The target is an HTH dtxR-type domain-containing protein from Candidatus Lokiarchaeota archaeon, or possibly one domain of it: MSQNKIKILLKSMEITAKYLKVLIRINEDSNREWISTKFFSEKFDVHPSTVTEHFQKLADLDLVIYKRYRGIKLTKSGKRHGLLLMRKHRILEYFFVNYLNFSEEEACLEADKIDLLISEIVIDKICEKFSHPKLCPCQKEIYHD

The starting design is a 69-residue minibinder: MTEEEREKEILKAALKFYLVEQGKSSPSSIKSMEEKVEKMSEEERKKDLEELRDFASRLGFFLNPELLQ

A model of the two together, with the target as the first chain:
Amino acid sequence: MSQNKIKILLKSMEITAKYLKVLIRINEDSNREWISTKFFSEKFDVHPSTVTEHFQKLADLDLVIYKRYRGIKLTKSGKRHGLLLMRKHRILEYFFVNYLNFSEEEACLEADKIDLLISEIVIDKICEKFSHPKLCPCQKEIYHD
Amino acid sequence: MTEEEREKEILKAALKFYLVEQGKSSPSSIKSMEEKVEKMSEEERKKDLEELRDFASRLGFFLNPELLQ
């Protein structure tokens, strides 16, 4: 597998993770299931055409349902991937804030860089070392399957 | 699941992400990729997985216990 192909793969996975985490957070904060192109265009400061391209790719991966004029909604698979990814992210934030003394904002940024690629085994070990924290530093629930 | 079966599924998942990003996610394109993965020699499969692990290992570097001290 070429290095260029791997770079493209990792970029695709990073973009996918970015959308999934936003969808999970909105699900936690509201009852909205369908999130519009406009919302993501404004949130990520990108053209609506870029967002619709990403929506189609997420739908092709079976992570969302995409309906023109309504936006996207998580599938069962998308929700499970998103919850597991958010667990990794929040365990990392907890570690960064409480062990490495990062601010909440710094911890979120650093967790974003690695949460997708870190193994569940490492996350489980961190979770165990901190006695299974229930809340991230930002006071959001840490998912337990 | 055998280790071989697990390795094939990991590689298929990674290549599906790549194909979707390239706009090549038709059912026939995905099936063709999956058939190619099933027909790969063990040597070819291990090489591709090592290339993926080397890249992921570099990102995992930041969480290596030896480096957090």

The site is mostly helical. Near the target's N-terminus, I6, I8, L9, L10 and M13 offer nonpolar side chains, which the binder meets from helix 1 with A14, F17 and Y18, and from helix 3 with F55. Binder V20, E21 and S25 reach target K57, D60 and L61, while binder L15, D48, E51 and L52 surround target M1.

All structures here are models, and every effect on binding is a computed estimate that no experiment has tested. Each mutant is made from, and compared with, the best design so far, called the reference. Changes always refer to binder residues.

All told, the F17->D mutant is predicted to bind more weakly. In the reference, the ring lies against target L9, M13 and L61, whereas the mutant cannot be placed reliably. Aspartate is short and charged, and burying it among nonpolar groups would likely cost hydration with nothing in return.

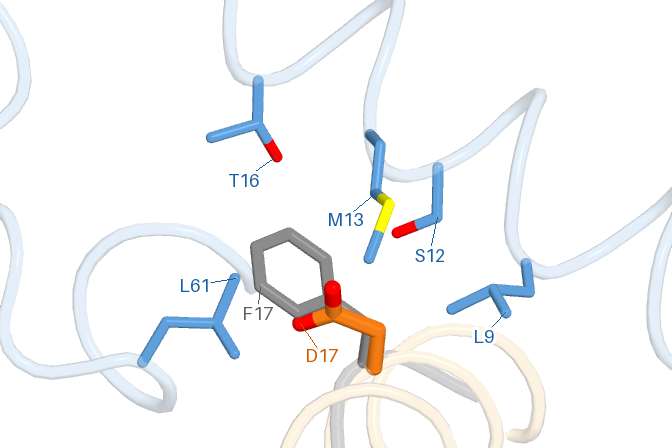
F17->D, laid onto the reference pose, with the old side chain gray, the new one orange and target residues, including L9, M13 and L61, blue. Dashes in these pictures mark polar contacts in a single prediction; only those that persist from model to model count as bonds in the text.

With Y18->H and V20->I together, predicted binding strength is lower than for the reference. Y18 rests on target K5 and I8, and V20 on target K57, D60 and L61. Histidine is more polar and isoleucine bulkier, but without a trustworthy model of the complex we cannot blame either.

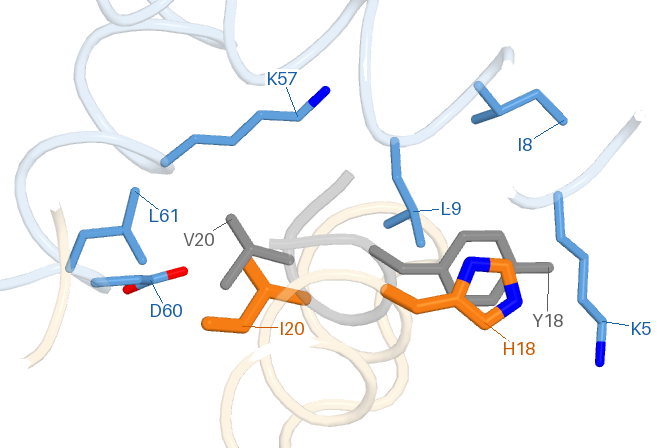
Y18->H and V20->I, with target K5, I8, K57, D60 and L61.

For Y18->R, computed binding deteriorates. The tyrosine's packing on target K5 and I8 gives way to an uncertain pose. A positive charge may be unwelcome beside a lysine and an isoleucine.

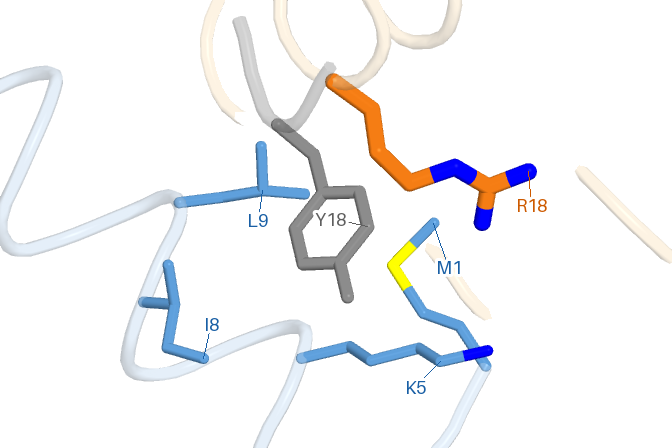
Y18->R, with target K5, I8 and L9.

The mutant carrying E21->F and S41->P is predicted to bind more strongly. E21 touches target I8, S12 and K57, forming a salt bridge with the lysine. F21 gives up the bridge and I8 but reaches I15, and covering nonpolar surface may be worth more than an exposed ion pair. Loop position 41 makes no lasting target contact before or after, though proline could stiffen the binder, so the credit cannot be divided. Both changes enter the reference.

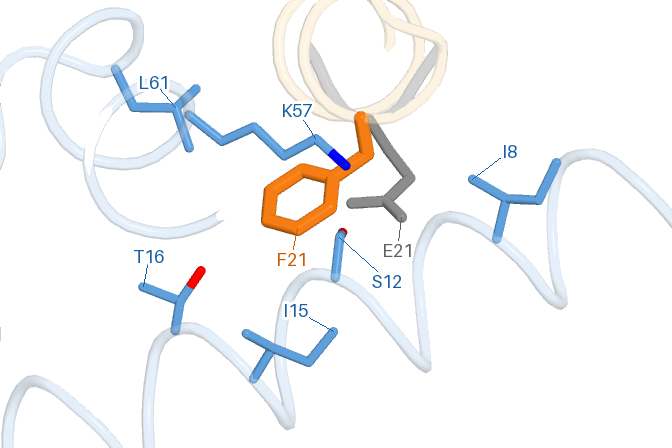
E21->F, with target I8, S12, I15 and K57.

Modeled binding strength for V20->K with F55->L falls far below the reference. Valine sits against target K57, D60 and L61, and F55 against target I6, but the mutant finds no dependable pose. A lysine near target K57 or a smaller side chain on helix 3 could each be responsible.

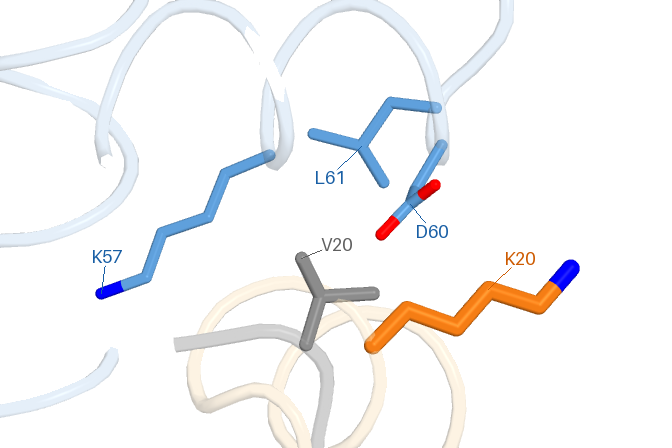
V20->K, with target K57, D60 and L61.

For F61->S, predicted binding is essentially unchanged. This loop phenylalanine covers target H81, L84, L85 and L116, while serine instead hydrogen-bonds to target E120. The polar bond and small adjustments elsewhere may offset the lost packing. The reference keeps F61.

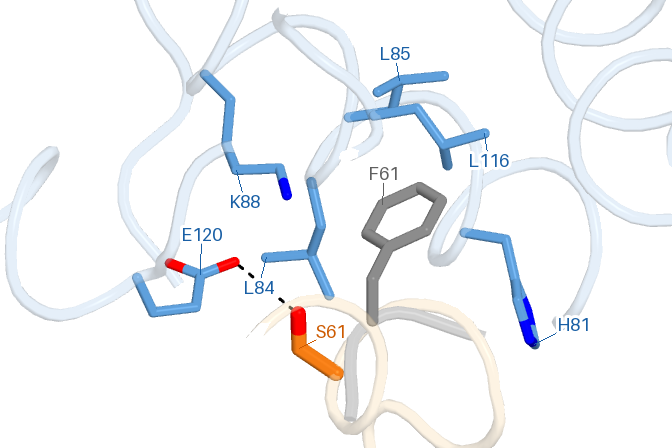
F61->S, with target H81, L84, L85, L116 and E120.

Overall, the Y18->V mutant is expected to bind more strongly. Valine touches the same target residues as tyrosine does in this reference: K5, I8 and L9. The difference lies with its neighbors, as binder A14 and F17 now meet target L9, and binder Q22 meets target I8. A compact side chain may let helix 1 settle better. V18 is carried forward.

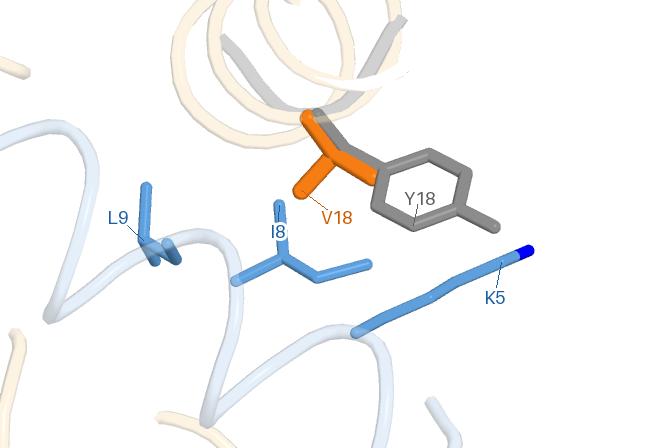
Y18->V, with target K5, I8 and L9.

Computed binding strength for F62->L is about level with the reference. The loop phenylalanine spans target M13, T16, L20, H81 and L116. Leucine retains only M13 and H81, but adds a backbone hydrogen bond to H81, and binder F17 picks up target T16. These may compensate, and F62 stays.

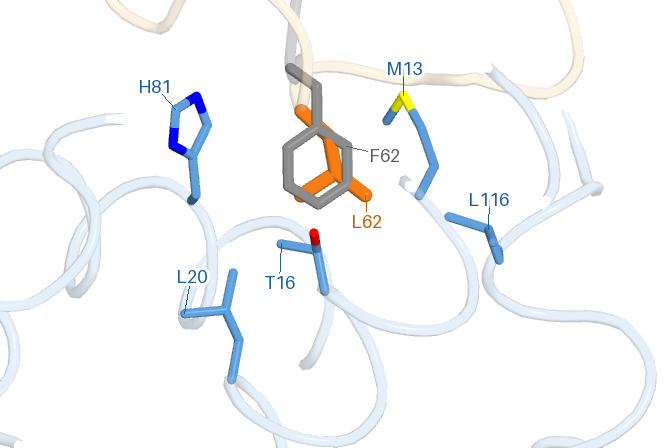
F62->L, with target M13, T16, L20, H81 and L116.

For F17->M, modeled binding holds roughly steady. Methionine preserves the contacts with target L9, M13 and L61 and adds S12 and T16, while some contacts fade around binder R58, L59 and F62. A flexible nonpolar chain can apparently stand in for the ring, though it is not adopted.

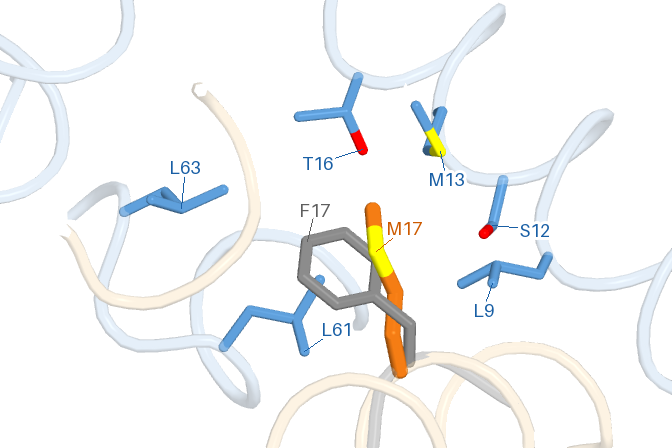
F17->M, with target L9, S12, M13, T16 and L61.

Taken together, K16->M and L52->Y give a mutant predicted to bind far more weakly. Position 16 only grazes target D60 and L61 either way. Y52 adds target L9 to the leucine's contact with target M1, but binder F17 loses target M13, and binder S25 loses its packing on target D60. The bulky ring may wedge the helices out of place, although neither change is tested alone.

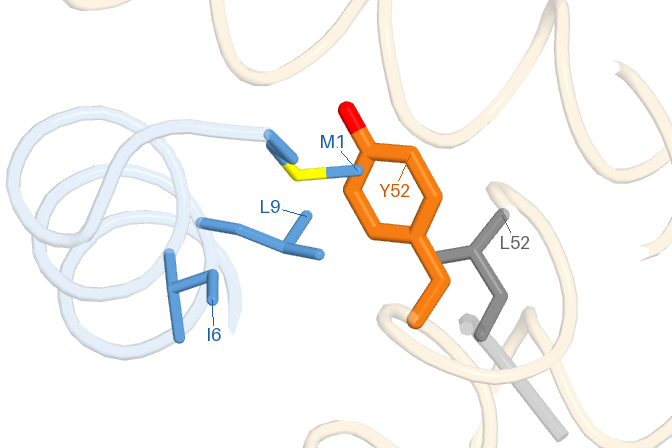
L52->Y, with target M1, I6 and L9.

Predicted binding strength for L68->Q is much the same as for the reference. Near the binder's C-terminus, leucine brushes target S77 and H81, and glutamine brushes target E120. Nearby loop contacts reshuffle, but so peripheral a position seems to matter little. L68 remains.

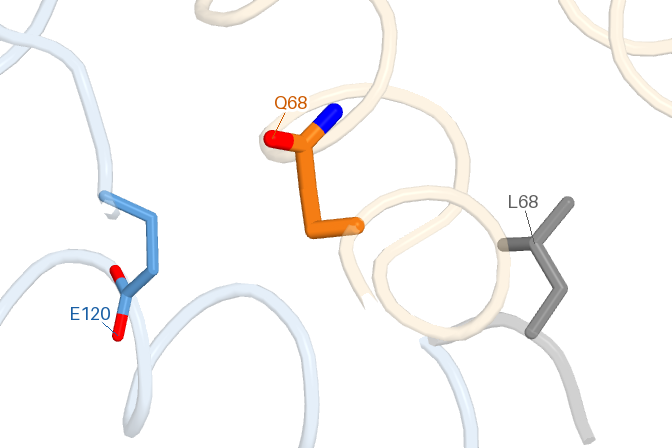
L68->Q, with the old binder laid onto the new pose and target E120 drawn.

For F17->L, computed binding worsens. Leucine keeps target L9 and L61 and gains S12, but misses M13. The binder shifts, and its L59 loses target M13 and L116. Nonpolar character alone is thus insufficient: phenylalanine and methionine both reach M13, and the shorter, branched leucine apparently cannot.

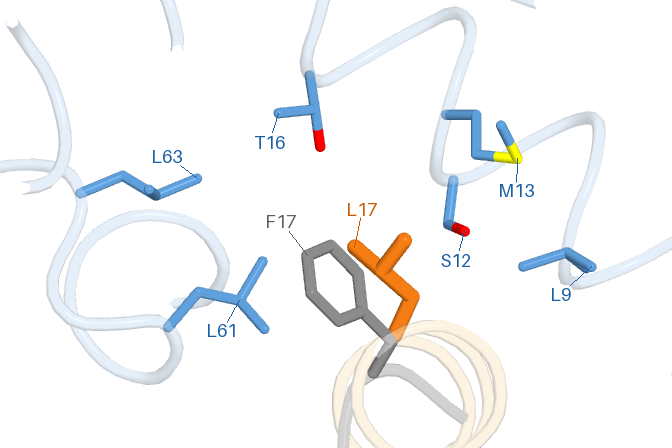
F17->L, with target L9, S12, M13 and L61.

On balance, the L59->F mutant is predicted to bind far more strongly. In the loop after helix 3, leucine touches target M13 and L116, and phenylalanine extends this to L85. Binder F55 moves from target I6 to L9 and M13, and binder S57 forms a backbone-to-backbone hydrogen bond with target E120. The larger ring plausibly fills a nonpolar hollow and seats the whole segment better. F59 joins the reference.

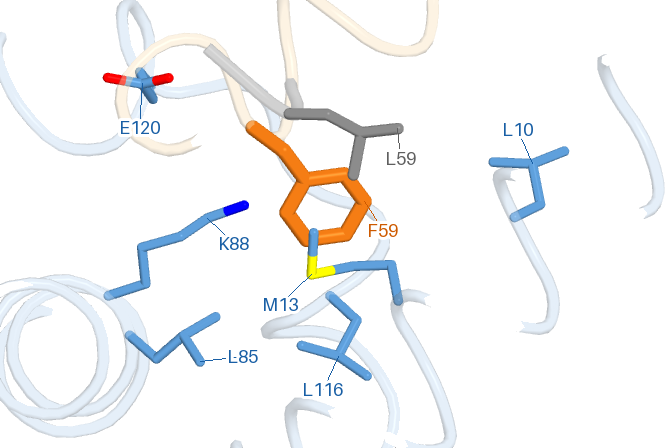
L59->F, with target M13, L85, L116 and E120.

Modeled binding strength for V18->Y is about equal to the reference. The restored tyrosine holds target K5 and I8 but not L9. Valine's earlier advantage does not reappear now that F59 is present, so a residue's value can depend on its background. V18 is retained.

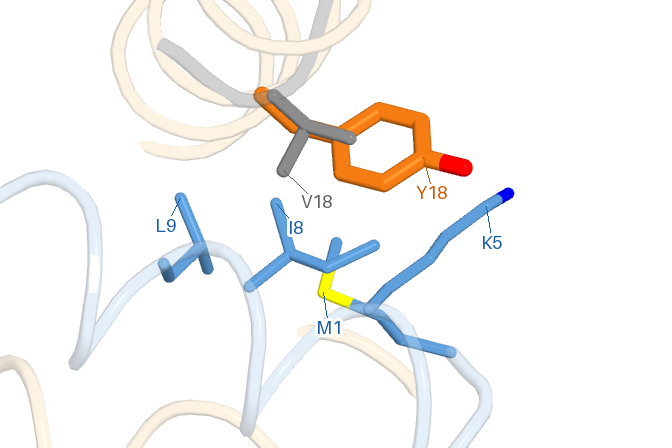
V18->Y, with target K5, I8 and L9.

For V18->Y combined with Q22->K, predicted binding deteriorates sharply. Y18 touches target K5, I8 and L9, as valine does, but K22 loses the glutamine's hold on target I8. Binder F17 also leaves target L9, and binder D48 loses its hydrogen bond to target M1. Since V18->Y alone is neutral, the lysine is implicated, at least alongside Y18, perhaps through repulsion from target K5.

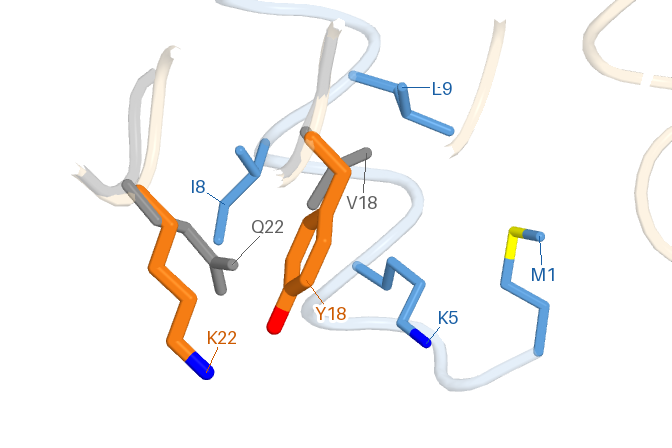
V18->Y and Q22->K, with target M1, K5, I8 and L9.

All told, the A14->V mutant is expected to bind much more weakly. Alanine only skims target M1 and L9, while valine presses on L9. Meanwhile binder L15, F55 and F59 lose target M1, M13 and L85, respectively. There seems to be no room for a branched side chain, so a local gain in contact disturbs the wider fit.

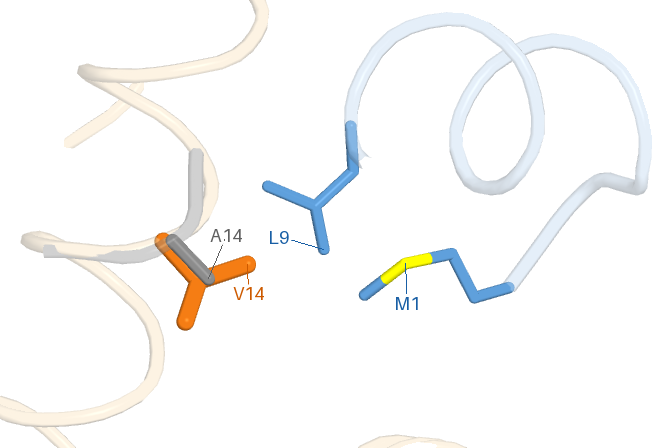
A14->V, with target M1 and L9.

With F17->M and V18->Y, computed binding strength stays near that of the reference. M17 keeps target L9, M13 and L61 and adds S12, while Y18 keeps target K5 and I8 but drops L9. Each change is tolerated separately, and so is the pair. Neither is kept.

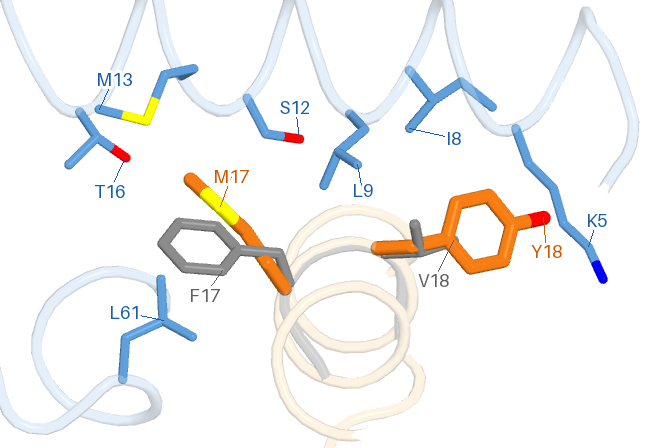
F17->M and V18->Y, with target K5, I8, L9, S12, M13 and L61.

For L67->F, predicted binding hardly moves. Leucine in the C-terminal loop leans on target R80, and phenylalanine adds target L84 and a backbone hydrogen bond to target S77. The contacts do not explain why this brings no benefit, and L67 stays.

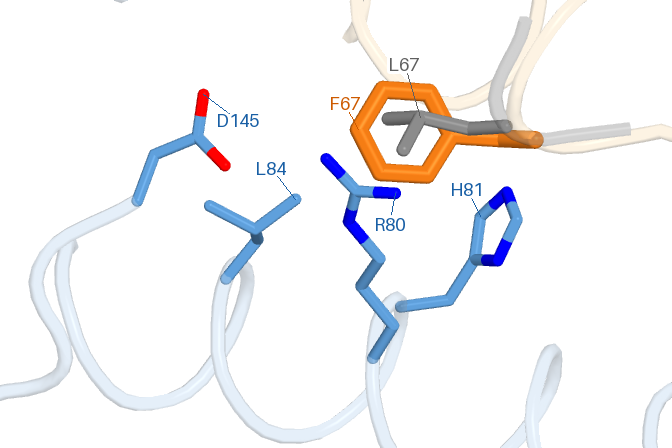
L67->F, with target R80, H81 and L84.

The mutant with F21->A and F59->L is predicted to bind far more weakly. F21 covers target S12, I15, K57 and L61, whereas alanine leaves only a backbone hydrogen bond to K57. L59 trades target L85 for L117, and the backbone bonds from binder S57 and G60 to target E120 disappear. Reversing L59->F could explain much of the loss, so the share due to A21 is unknown.

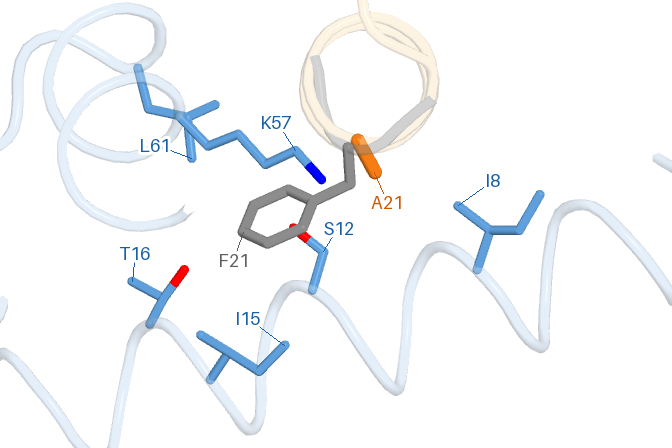
F21->A, with target S12, I15, K57 and L61.

The best design overall carries Y18->V, E21->F, S41->P and L59->F. It has a confidently modeled interface and is predicted to bind far more strongly than the start.

Its sequence is: MTEEEREKEILKAALKFVLVFQGKSSPSSIKSMEEKVEKMPEEERKKDLEELRDFASRFGFFLNPELLQ

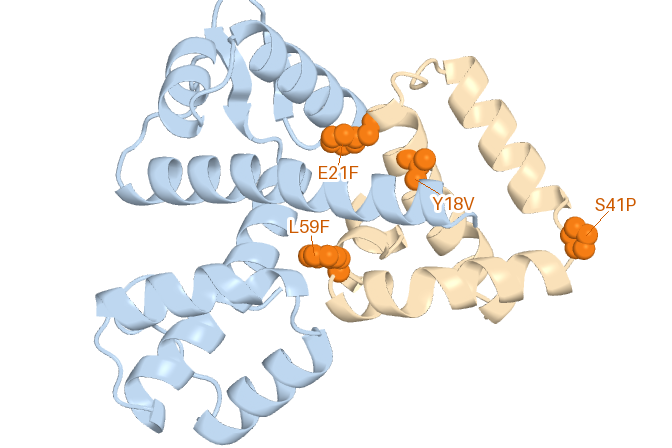
The final complex, with the target pale blue, the binder pale orange and side chains that differ from the start as orange spheres.

The predictions favor a binder that covers the nonpolar surface around target L9 and M13 and continues to L61 on one side and L85 and L116 on the other. Binder position 59 has the clearest preference, for phenylalanine over leucine. Position 17 needs a nonpolar side chain that reaches target M13, either phenylalanine or methionine. Position 21 appears to suit an aromatic ring against target I15 and K57, though it is never changed alone. Position 18 takes valine or, once F59 is present, tyrosine equally well, and position 14 is best left as alanine.

Binder V20, Q22, L52 and F55 are prudent to keep, on the less direct evidence of paired changes. Hydrogen bonds border this core, from binder S25 to target D60, D48 to target M1, and the backbone of residues 57 to 61 to target H81, K88 and E120. Binder positions 61, 62, 67 and 68 tolerate the changes tried. The models argue against aspartate or leucine at 17, arginine at 18, extra bulk at 14 and, more tentatively, lysine at 20 or 22 and tyrosine at 52.